# Substitutions in a nanobody against a putative pyridoxamine 5'-phosphate oxidase domain

The starting design was a 120-residue nanobody set against the strands and a neighboring helix of its target, a pyridoxamine 5'-phosphate oxidase putative domain-containing protein from Actinomycetota. All structures and binding outcomes here were predicted by computation, and none was measured.

Target sequence: MGIAPLSIPVEPHDIGQQLHDRPFSYLITVCDGRSHVVALVPEVDGAVLRFVSTGKTSRRDVEANPFVTVVWPPSETSEYSLIADGRATVNGEGLSIVVGRAVLHRPA

Starting nanobody: QVQLQESGGGLVQAGGSLRLSCAASGSISSFNMMDWDRQAPGKQRELVATILRDGYTDYADSVKGRFTISRDNAKNTVYLQMNSLKPEDTAVYYCNAYNFISALTPDPYWGQGTQVTVSS

This is the structural model for those sequences.
Amino acid sequence: MGIAPLSIPVEPHDIGQQLHDRPFSYLITVCDGRSHVVALVPEVDGAVLRFVSTGKTSRRDVEANPFVTVVWPPSETSEYSLIADGRATVNGEGLSIVVGRAVLHRPA
Amino acid sequence: QVQLQESGGGLVQAGGSLRLSCAASGSISSFNMMDWDRQAPGKQRELVATILRDGYTDYADSVKGRFTISRDNAKNTVYLQMNSLKPEDTAVYYCNAYNFISALTPDPYWGQGTQVTVSS
Repeated sequence: MGIAPLSIPVEPHDIGQQLHDRPFSYLITVCDGRSHVVALVPEVDGAVLRFVSTGKTSRRDVEANPFVTVVWPPSETSEYSLIADGRATVNGEGLSIVVGRAVLHRPA
Repeated sequence: QVQLQESGGGLVQAGGSLRLSCAASGSISSFNMMDWDRQAPGKQRELVATILRDGYTDYADSVKGRFTISRDNAKNTVYLQMNSLKPEDTAVYYCNAYNFISALTPDPYWGQGTQVTVSS
């Protein structure tokens, strides 16, 4: 089959099942139309992602705009990235994110 | 656009209970996420509880074990059961809903909120 789906929905609470061979993520925060992107590894607990520590910019962005995206790039075993959208809260020096939507997405 | 209206707030003694309601003007079954937030005077808005479409729930550490979020899709209503209330729970409580399928994220400040005051 030469045509795999461009996007495959993932239930937010099943994100951990998709993280085999995905050693890190990009956390994307936005404030006033400006994005900030950092490479970090979250802890995963069902539909919740926890970054124990982030930079000050990520936390400041979340205080102004709590909607974030987390992307795990493709791995050696999958051409798909995992993309999670959610709502973040500042928690100490880091962030907690409740994921509302997740998809596996491949290059068109 | 679905409208959300909070109710059920009031004055209660510490240790008491209240149940907040968030009535929607339309179907809530398709929203990816619905939340309760609160804002106390002079403080930043705080996420209190979240319920996802499939029923998964999450809570702020400060309310775990005391508050329960739930929803009734047939009545298009989300609830927050608040038990063992403390003066620190005094705030205006807001209901929010999100549908990440659309290109636009819903405004997280829907309605006027409902005041909860916990006296010692």

Numbering runs sequentially along each chain, without an antibody scheme. The binder's Asp35 in CDR1 and Asp37 in the framework formed salt bridges with the target's Arg87. CDR2 lay by the target's Pro12, His13, Ala47 and Val98, while CDR3 covered its Phe67 and nearby strands. Each variant was built from and compared with the reference, meaning the best design so far.

## Methionine 33 to tyrosine, leucine 52 to phenylalanine

The binder's Met33 rested on the target's Val98, and its Leu52 on the target's Pro12. Adding both aromatic substitutions was predicted to make binding much weaker. No reliable pose emerged. The rings may have been too bulky, though neither could be blamed alone.

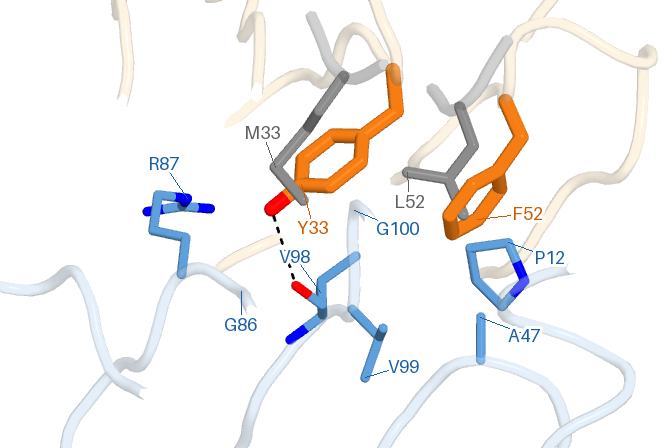
Methionine 33 to tyrosine and leucine 52 to phenylalanine near target Pro12 and Val98, with old side chains gray, new ones orange and target residues blue. Throughout, dashed lines are the polar contacts of just the one model drawn; the discussion ignores those that don't recur across predictions.

## Arginine 53 to leucine, aspartate 54 to asparagine

Arg53 had no steady partner, while Asp54 hydrogen-bonded to the target's His13 and sat near its like-charged Glu11. This variant was predicted to bind less avidly than the reference. Asn54 hydrogen-bonded to both target residues, and Leu53 stayed unengaged. These seemingly favorable contacts did not explain the loss.

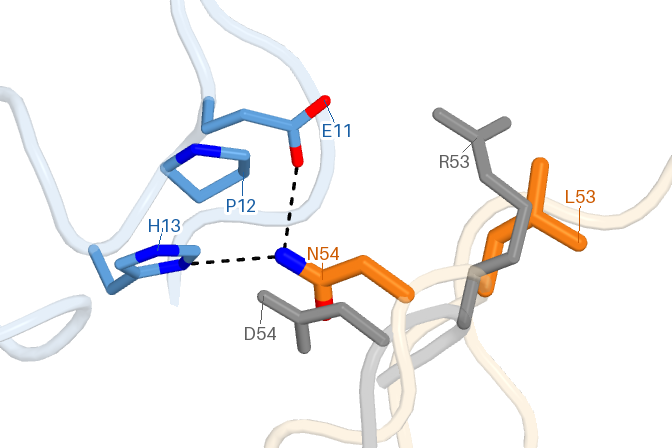
Arginine 53 to leucine and aspartate 54 to asparagine near target Glu11 and His13.

## Arginine 53 to isoleucine, tyrosine 56 to valine

Here the unengaged Arg53 changed along with Tyr56, which lay on the target's Ala47. The variant was expected to lose a great deal of affinity. Val56 touched the target's His13 instead, and Ile53 found no partner. Valine perhaps could not replace the ring's broad surface, although losing the arginine may also have mattered.

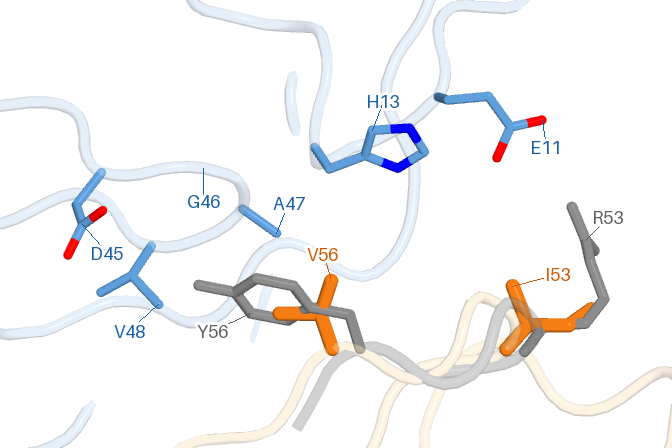
Arginine 53 to isoleucine and tyrosine 56 to valine near target His13 and Ala47.

## Methionine 33 to leucine, leucine 52 to glutamine

The original residues touched the target's Val98 and Pro12, respectively. Together, the substitutions were predicted to weaken binding. Both contacts survived, and Gln52 hydrogen-bonded to the target's Val99 backbone. However, the binder's Asn32, Leu47 and Asp58 lost contacts as CDR3 gained some, suggesting a shift that the new bond did not repay.

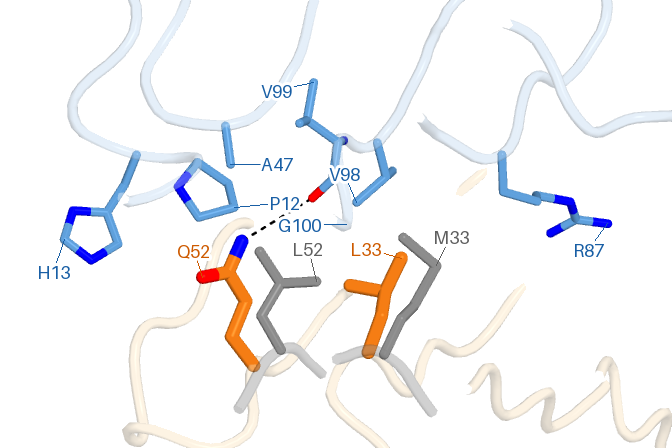
Methionine 33 to leucine and leucine 52 to glutamine near target Pro12, Val98 and Val99.

## Leucine 52 to proline

Leu52, the partner of the target's Pro12, was changed alone. The proline variant was expected to bind less avidly than the reference. Pro52 only grazed the target's Val98 and Val99, and the binder's Tyr98 let go of the target's Arg87. Proline probably lacked leucine's reach and may have strained the backbone.

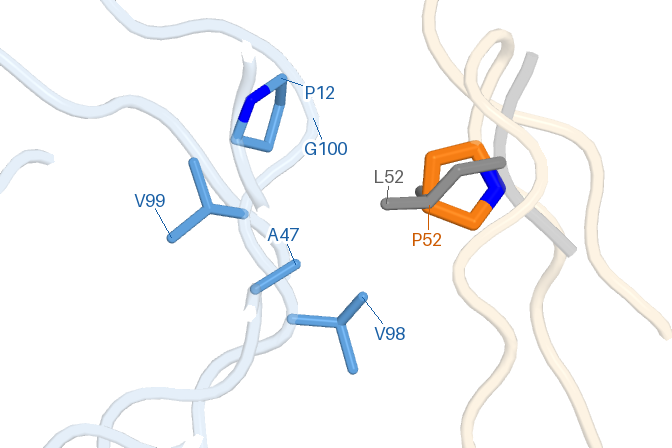
Leucine 52 to proline near target Pro12, Val98 and Val99.

## Leucine 52 to tyrosine, phenylalanine 100 to leucine

Leu52 met the target's Pro12, while Phe100 spread over the target's Phe67, Asp85, Gly86, Gly100 and Arg101. The variant was predicted to lose affinity heavily. It had no dependable pose, so no new contacts could be read and the cause remained open.

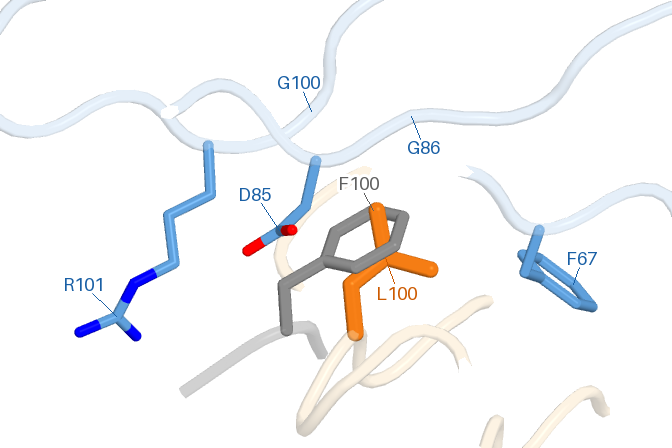
Phenylalanine 100 to leucine near target Phe67, Asp85 and Gly86.

## Isoleucine 101 to proline, serine 102 to alanine

In CDR3, Ile101 brushed the target's Arg101, and Ser102 had no lasting contact. Adding this pair made predicted binding tighter, and the variant became the reference. Ala102 settled against the target's Phe67, while Pro101 lightly touched its Asp85 and Arg101. Proline may have stiffened the loop as alanine added nonpolar contact, but their contributions were not separated.

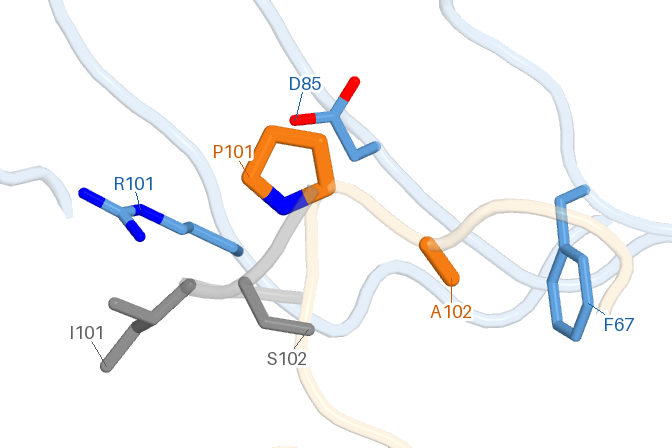
Isoleucine 101 to proline and serine 102 to alanine near target Phe67, Asp85 and Arg101, with the old binder laid onto the new pose.

## Aspartate 54 to glutamate, phenylalanine 100 to tyrosine

Asp54 still lay by the target's Glu11 and His13, and Phe100 on the patch around its Gly86. This variant was expected to bind less avidly than the reference. Glu54 added packing on the target's Pro12 and His13 but remained near Glu11, and Tyr100 kept phenylalanine's partners. Charge repulsion or a poorly accommodated hydroxyl could have contributed, but the contacts did not decide it.

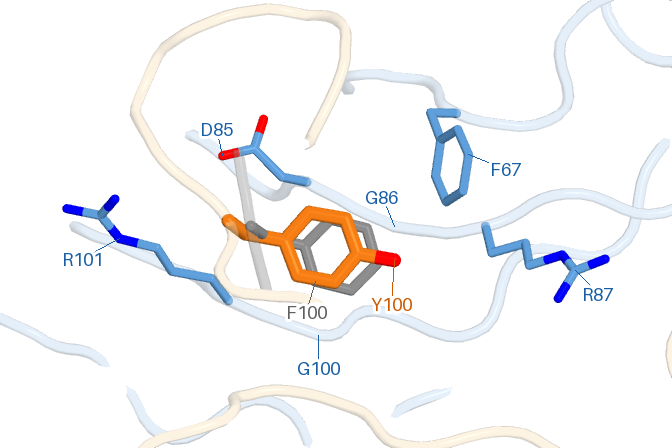
Phenylalanine 100 to tyrosine near target Phe67, Gly86 and Arg101.

## Aspartate 58 to threonine

In the current reference, Asp58 lay against the target's Val48. The threonine variant was predicted to gain affinity and was carried forward. Thr58 touched both Val48 and Val98 of the target, although the binder's Tyr56 lost a hydrogen bond to the target's Asp45 backbone. An uncharged side chain with a methyl group probably suited the valines better than a carboxylate.

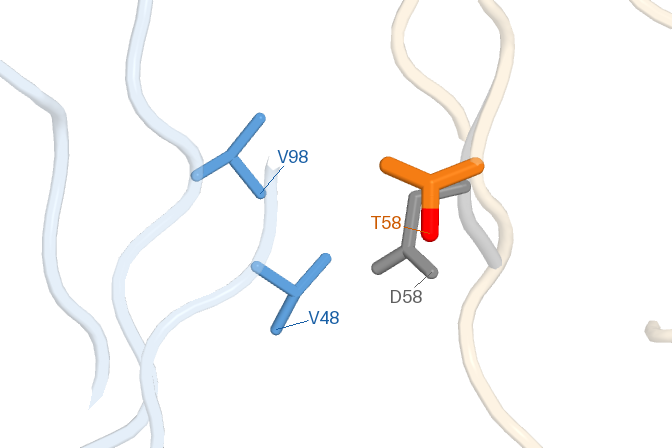
Aspartate 58 to threonine near target Val48 and Val98.

## Tyrosine 98 to phenylalanine

The binder's Tyr98 leaned on the target's Phe67 and Arg87. Removing its hydroxyl made essentially no difference to predicted binding, and tyrosine stayed. Phe98 kept only the Phe67 contact, suggesting that the hydroxyl contributed little.

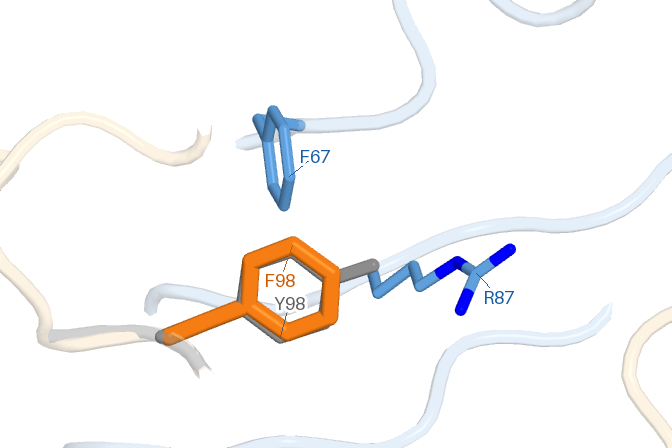
Tyrosine 98 to phenylalanine near target Phe67 and Arg87.

## Aspartate 54 to serine, leucine 104 to glycine

Asp54 bonded to the target's His13 near Glu11, and Leu104 touched the target's Asn65. The variant was predicted to bind more avidly and became the reference. Ser54 only skimmed the old partners, and Gly104 had none. The binder's Pro106 and Pro108 replaced Ala102 on the target's Phe67, and Met33 reached the target's Gly100.

Glycine may have let CDR3 resettle while serine eased repulsion. Neither was tested alone, and removing the same charge with asparagine had not rescued an earlier pair.

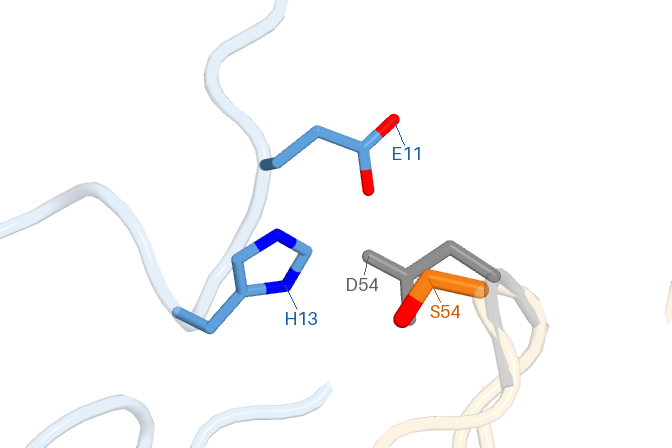
Aspartate 54 to serine near target Glu11 and His13.

## Asparagine 32 to glutamate, threonine 105 to leucine

Asn32 made glancing contact with the target's Gly100 and Arg101, as did Thr105 with its Asn65 and Phe67. The variant was expected to keep about the same affinity and was not adopted. Glu32 formed a salt bridge with that arginine, Leu105 remained peripheral, and the binder's Phe100 left the target's Phe67. An exposed salt bridge often earns little, because both charges must give up water.

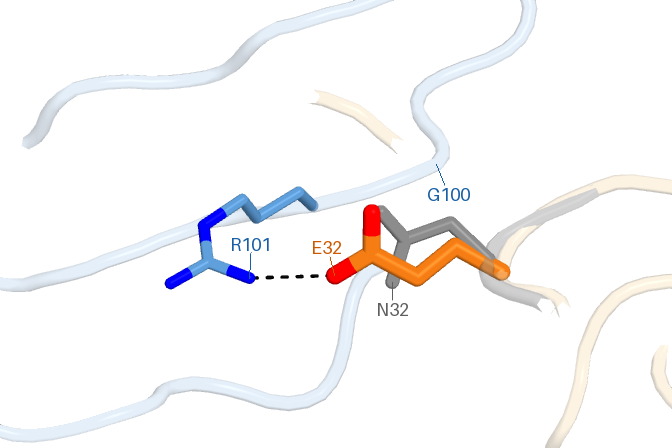
Asparagine 32 to glutamate near target Gly100 and Arg101.

## Leucine 52 to tyrosine, proline 106 to alanine

Leu52 sat on the target's Pro12, and Pro106 on its Phe67. Adding these substitutions was predicted to make binding far weaker. Ala106 kept its contact, and Tyr52 extended to the target's Ala47, Val98 and Val99, bonding to the Val99 backbone. But the binder's Tyr56 lost its hold on the target's Gly46 and Ala47 backbone, and its Arg45 approached the target's like-charged Arg87. The larger ring may have displaced the binder.

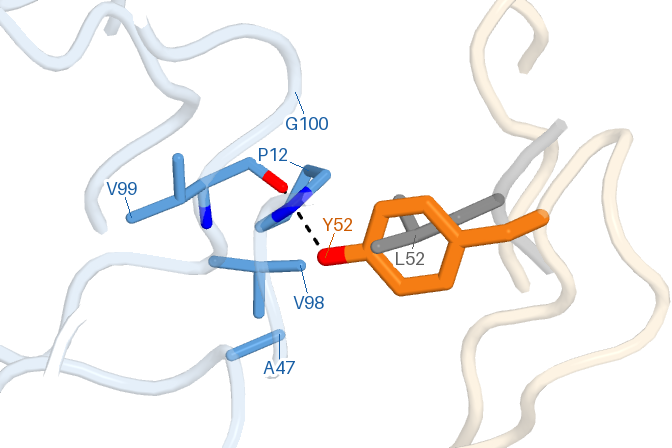
Leucine 52 to tyrosine near target Pro12, Ala47, Val98 and Val99.

## Methionine 33 to leucine, tyrosine 98 to serine

Met33 covered the target's Val98 and Gly100, and the binder's Tyr98 met the target's Phe67. This variant was predicted to bind far less avidly. Both new residues kept those partners, but the binder's Leu47 and Tyr56 lost contacts. Serine offers much less surface than a ring, a plausible cause, though Leu33 had also appeared in an earlier losing pair.

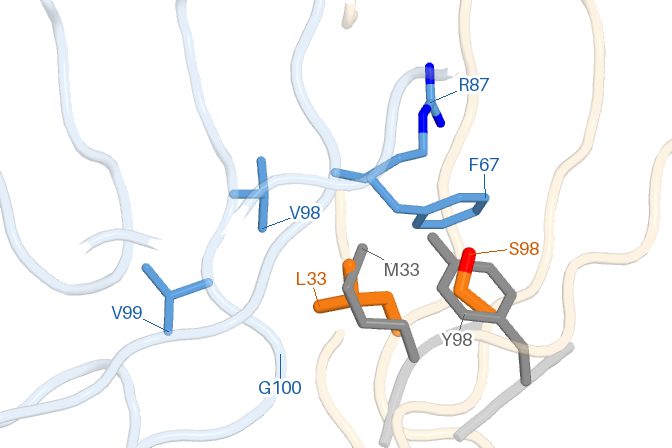
Methionine 33 to leucine and tyrosine 98 to serine near target Phe67, Val98 and Gly100.

## Phenylalanine 100 to leucine, proline 106 to isoleucine

Both original residues touched the target's Phe67, with Phe100 also covering its Asp85, Gly86, Gly100 and Arg101. Modelled affinity stayed about level, and the reference stood. Leu100 no longer reached the target's Gly100 or Arg101, and Ile106 lost contact. New packing by the binder's Asn32, Pro101 and Ala102 may have compensated.

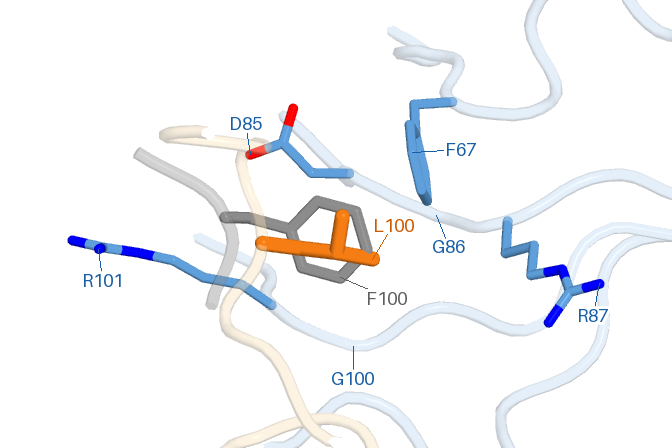
Phenylalanine 100 to leucine near target Phe67, Asp85 and Gly86.

## Tyrosine 98 to phenylalanine, revisited

In the updated reference, the binder's Tyr98 touched only the target's Phe67. The substitution again left predicted binding about the same and was not kept. Phe98 reached the target's Arg87 too, while the binder's Phe100 slipped off Phe67. Either ring appeared adequate here.

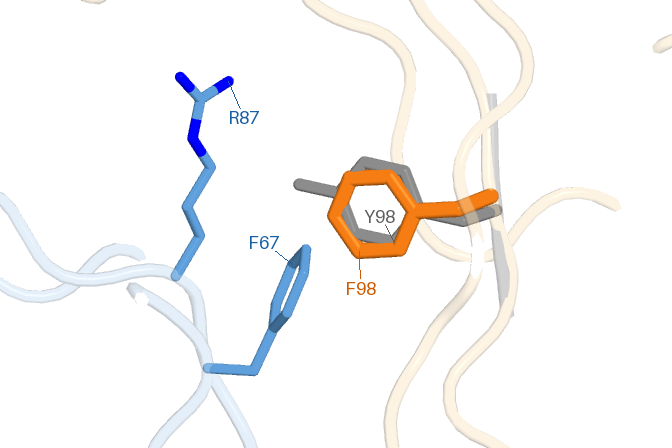
Tyrosine 98 to phenylalanine beside target Phe67 and Arg87.

## Phenylalanine 100 to leucine

Phe100, spanning the target's surface from Phe67 to Arg101, was now changed alone. The variant was expected to bind about as well as the reference, which stayed. Leu100 held the target's Phe67, Asp85 and Gly86, and the binder's Asn32 and Pro101 covered the vacated surface. A sizeable hydrophobic group seemed sufficient, pointing to Tyr52 as the likelier problem in their earlier pairing.

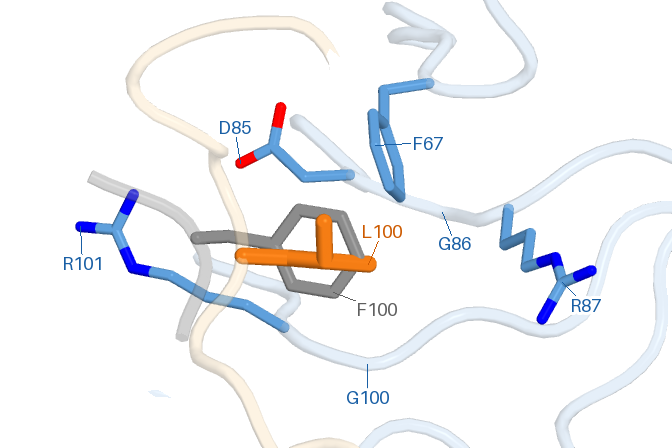
Phenylalanine 100 to leucine beside target Phe67, Gly86 and Arg101.

## Aspartate 35 to tyrosine, leucine 52 to phenylalanine

Asp35 formed a salt bridge with the target's Arg87, and Leu52 contacted its Pro12. The variant was predicted to suffer a large loss of affinity. No trustworthy pose was found. Removing a charge partner and adding bulk at position 52 were both plausible causes.

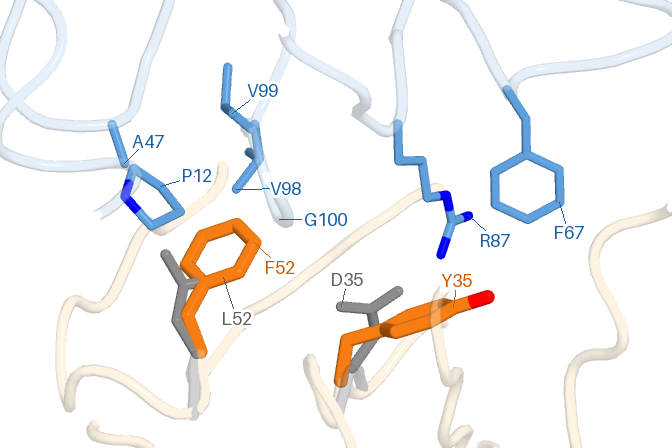
Aspartate 35 to tyrosine and leucine 52 to phenylalanine near target Pro12 and Arg87, with the variant laid onto the earlier design's pose.

## Aspartate 35 to tryptophan, phenylalanine 100 to tyrosine

Asp35 paired with the target's Arg87, and Phe100 lay across the patch beside its Phe67. Adding both substitutions was expected to weaken binding greatly. Trp35 pressed on Phe67 and Arg87 without the salt bridge, and Tyr100 left Phe67 while bonding to the target's Gly86 backbone. Packing probably could not replace the charge pairing, though Tyr100 had featured in a previous loss too.

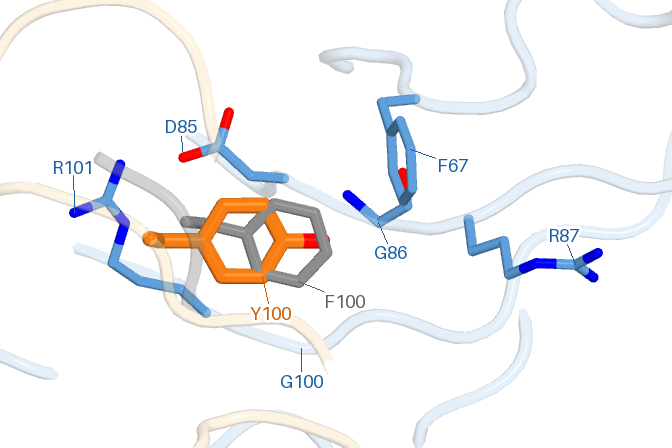
Phenylalanine 100 to tyrosine beside target Phe67, Gly86 and Arg101.

## The final design

The best design carried aspartate 54 to serine, aspartate 58 to threonine, isoleucine 101 to proline, serine 102 to alanine and leucine 104 to glycine. It was predicted to bind far better than the start, with a confidently modelled interface.

Final nanobody: QVQLQESGGGLVQAGGSLRLSCAASGSISSFNMMDWDRQAPGKQRELVATILRSGYTTYADSVKGRFTISRDNAKNTVYLQMNSLKPEDTAVYYCNAYNFPAAGTPDPYWGQGTQVTVSS

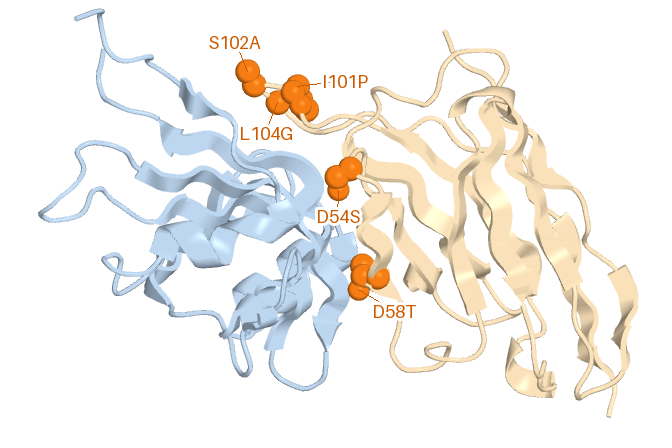
The final complex, with the target pale blue, the binder pale orange and side chains that differ from the start as orange spheres.

## What this target wants from a binder

The predictions favored acidic partners for the target's Arg87, supplied by the binder's Asp35 and Asp37, although Asp37 was never varied. Around the target's Pro12, Ala47, Val48 and Val98, they favored the binder's Met33, Leu52, Tyr56 and Thr58, with threonine the one gain traced to a single substitution. Near the target's Glu11, the preferred design had a small, neutral serine at binder position 54.

On the target's Phe67 and nearby strands, the predictions favored nonpolar cover: tyrosine or phenylalanine at binder position 98, and phenylalanine or leucine at 100. The Pro101 and Ala102 pair and Gly104 accompanied gains, perhaps by shaping CDR3.

They argued against replacing the binder's Leu52, especially with a ring as large as phenylalanine or tyrosine, against aromatics at 35, and against small residues at 56 or 98, though most of that evidence came from paired substitutions. An extra hydrogen bond or salt bridge was not enough by itself to improve predicted binding.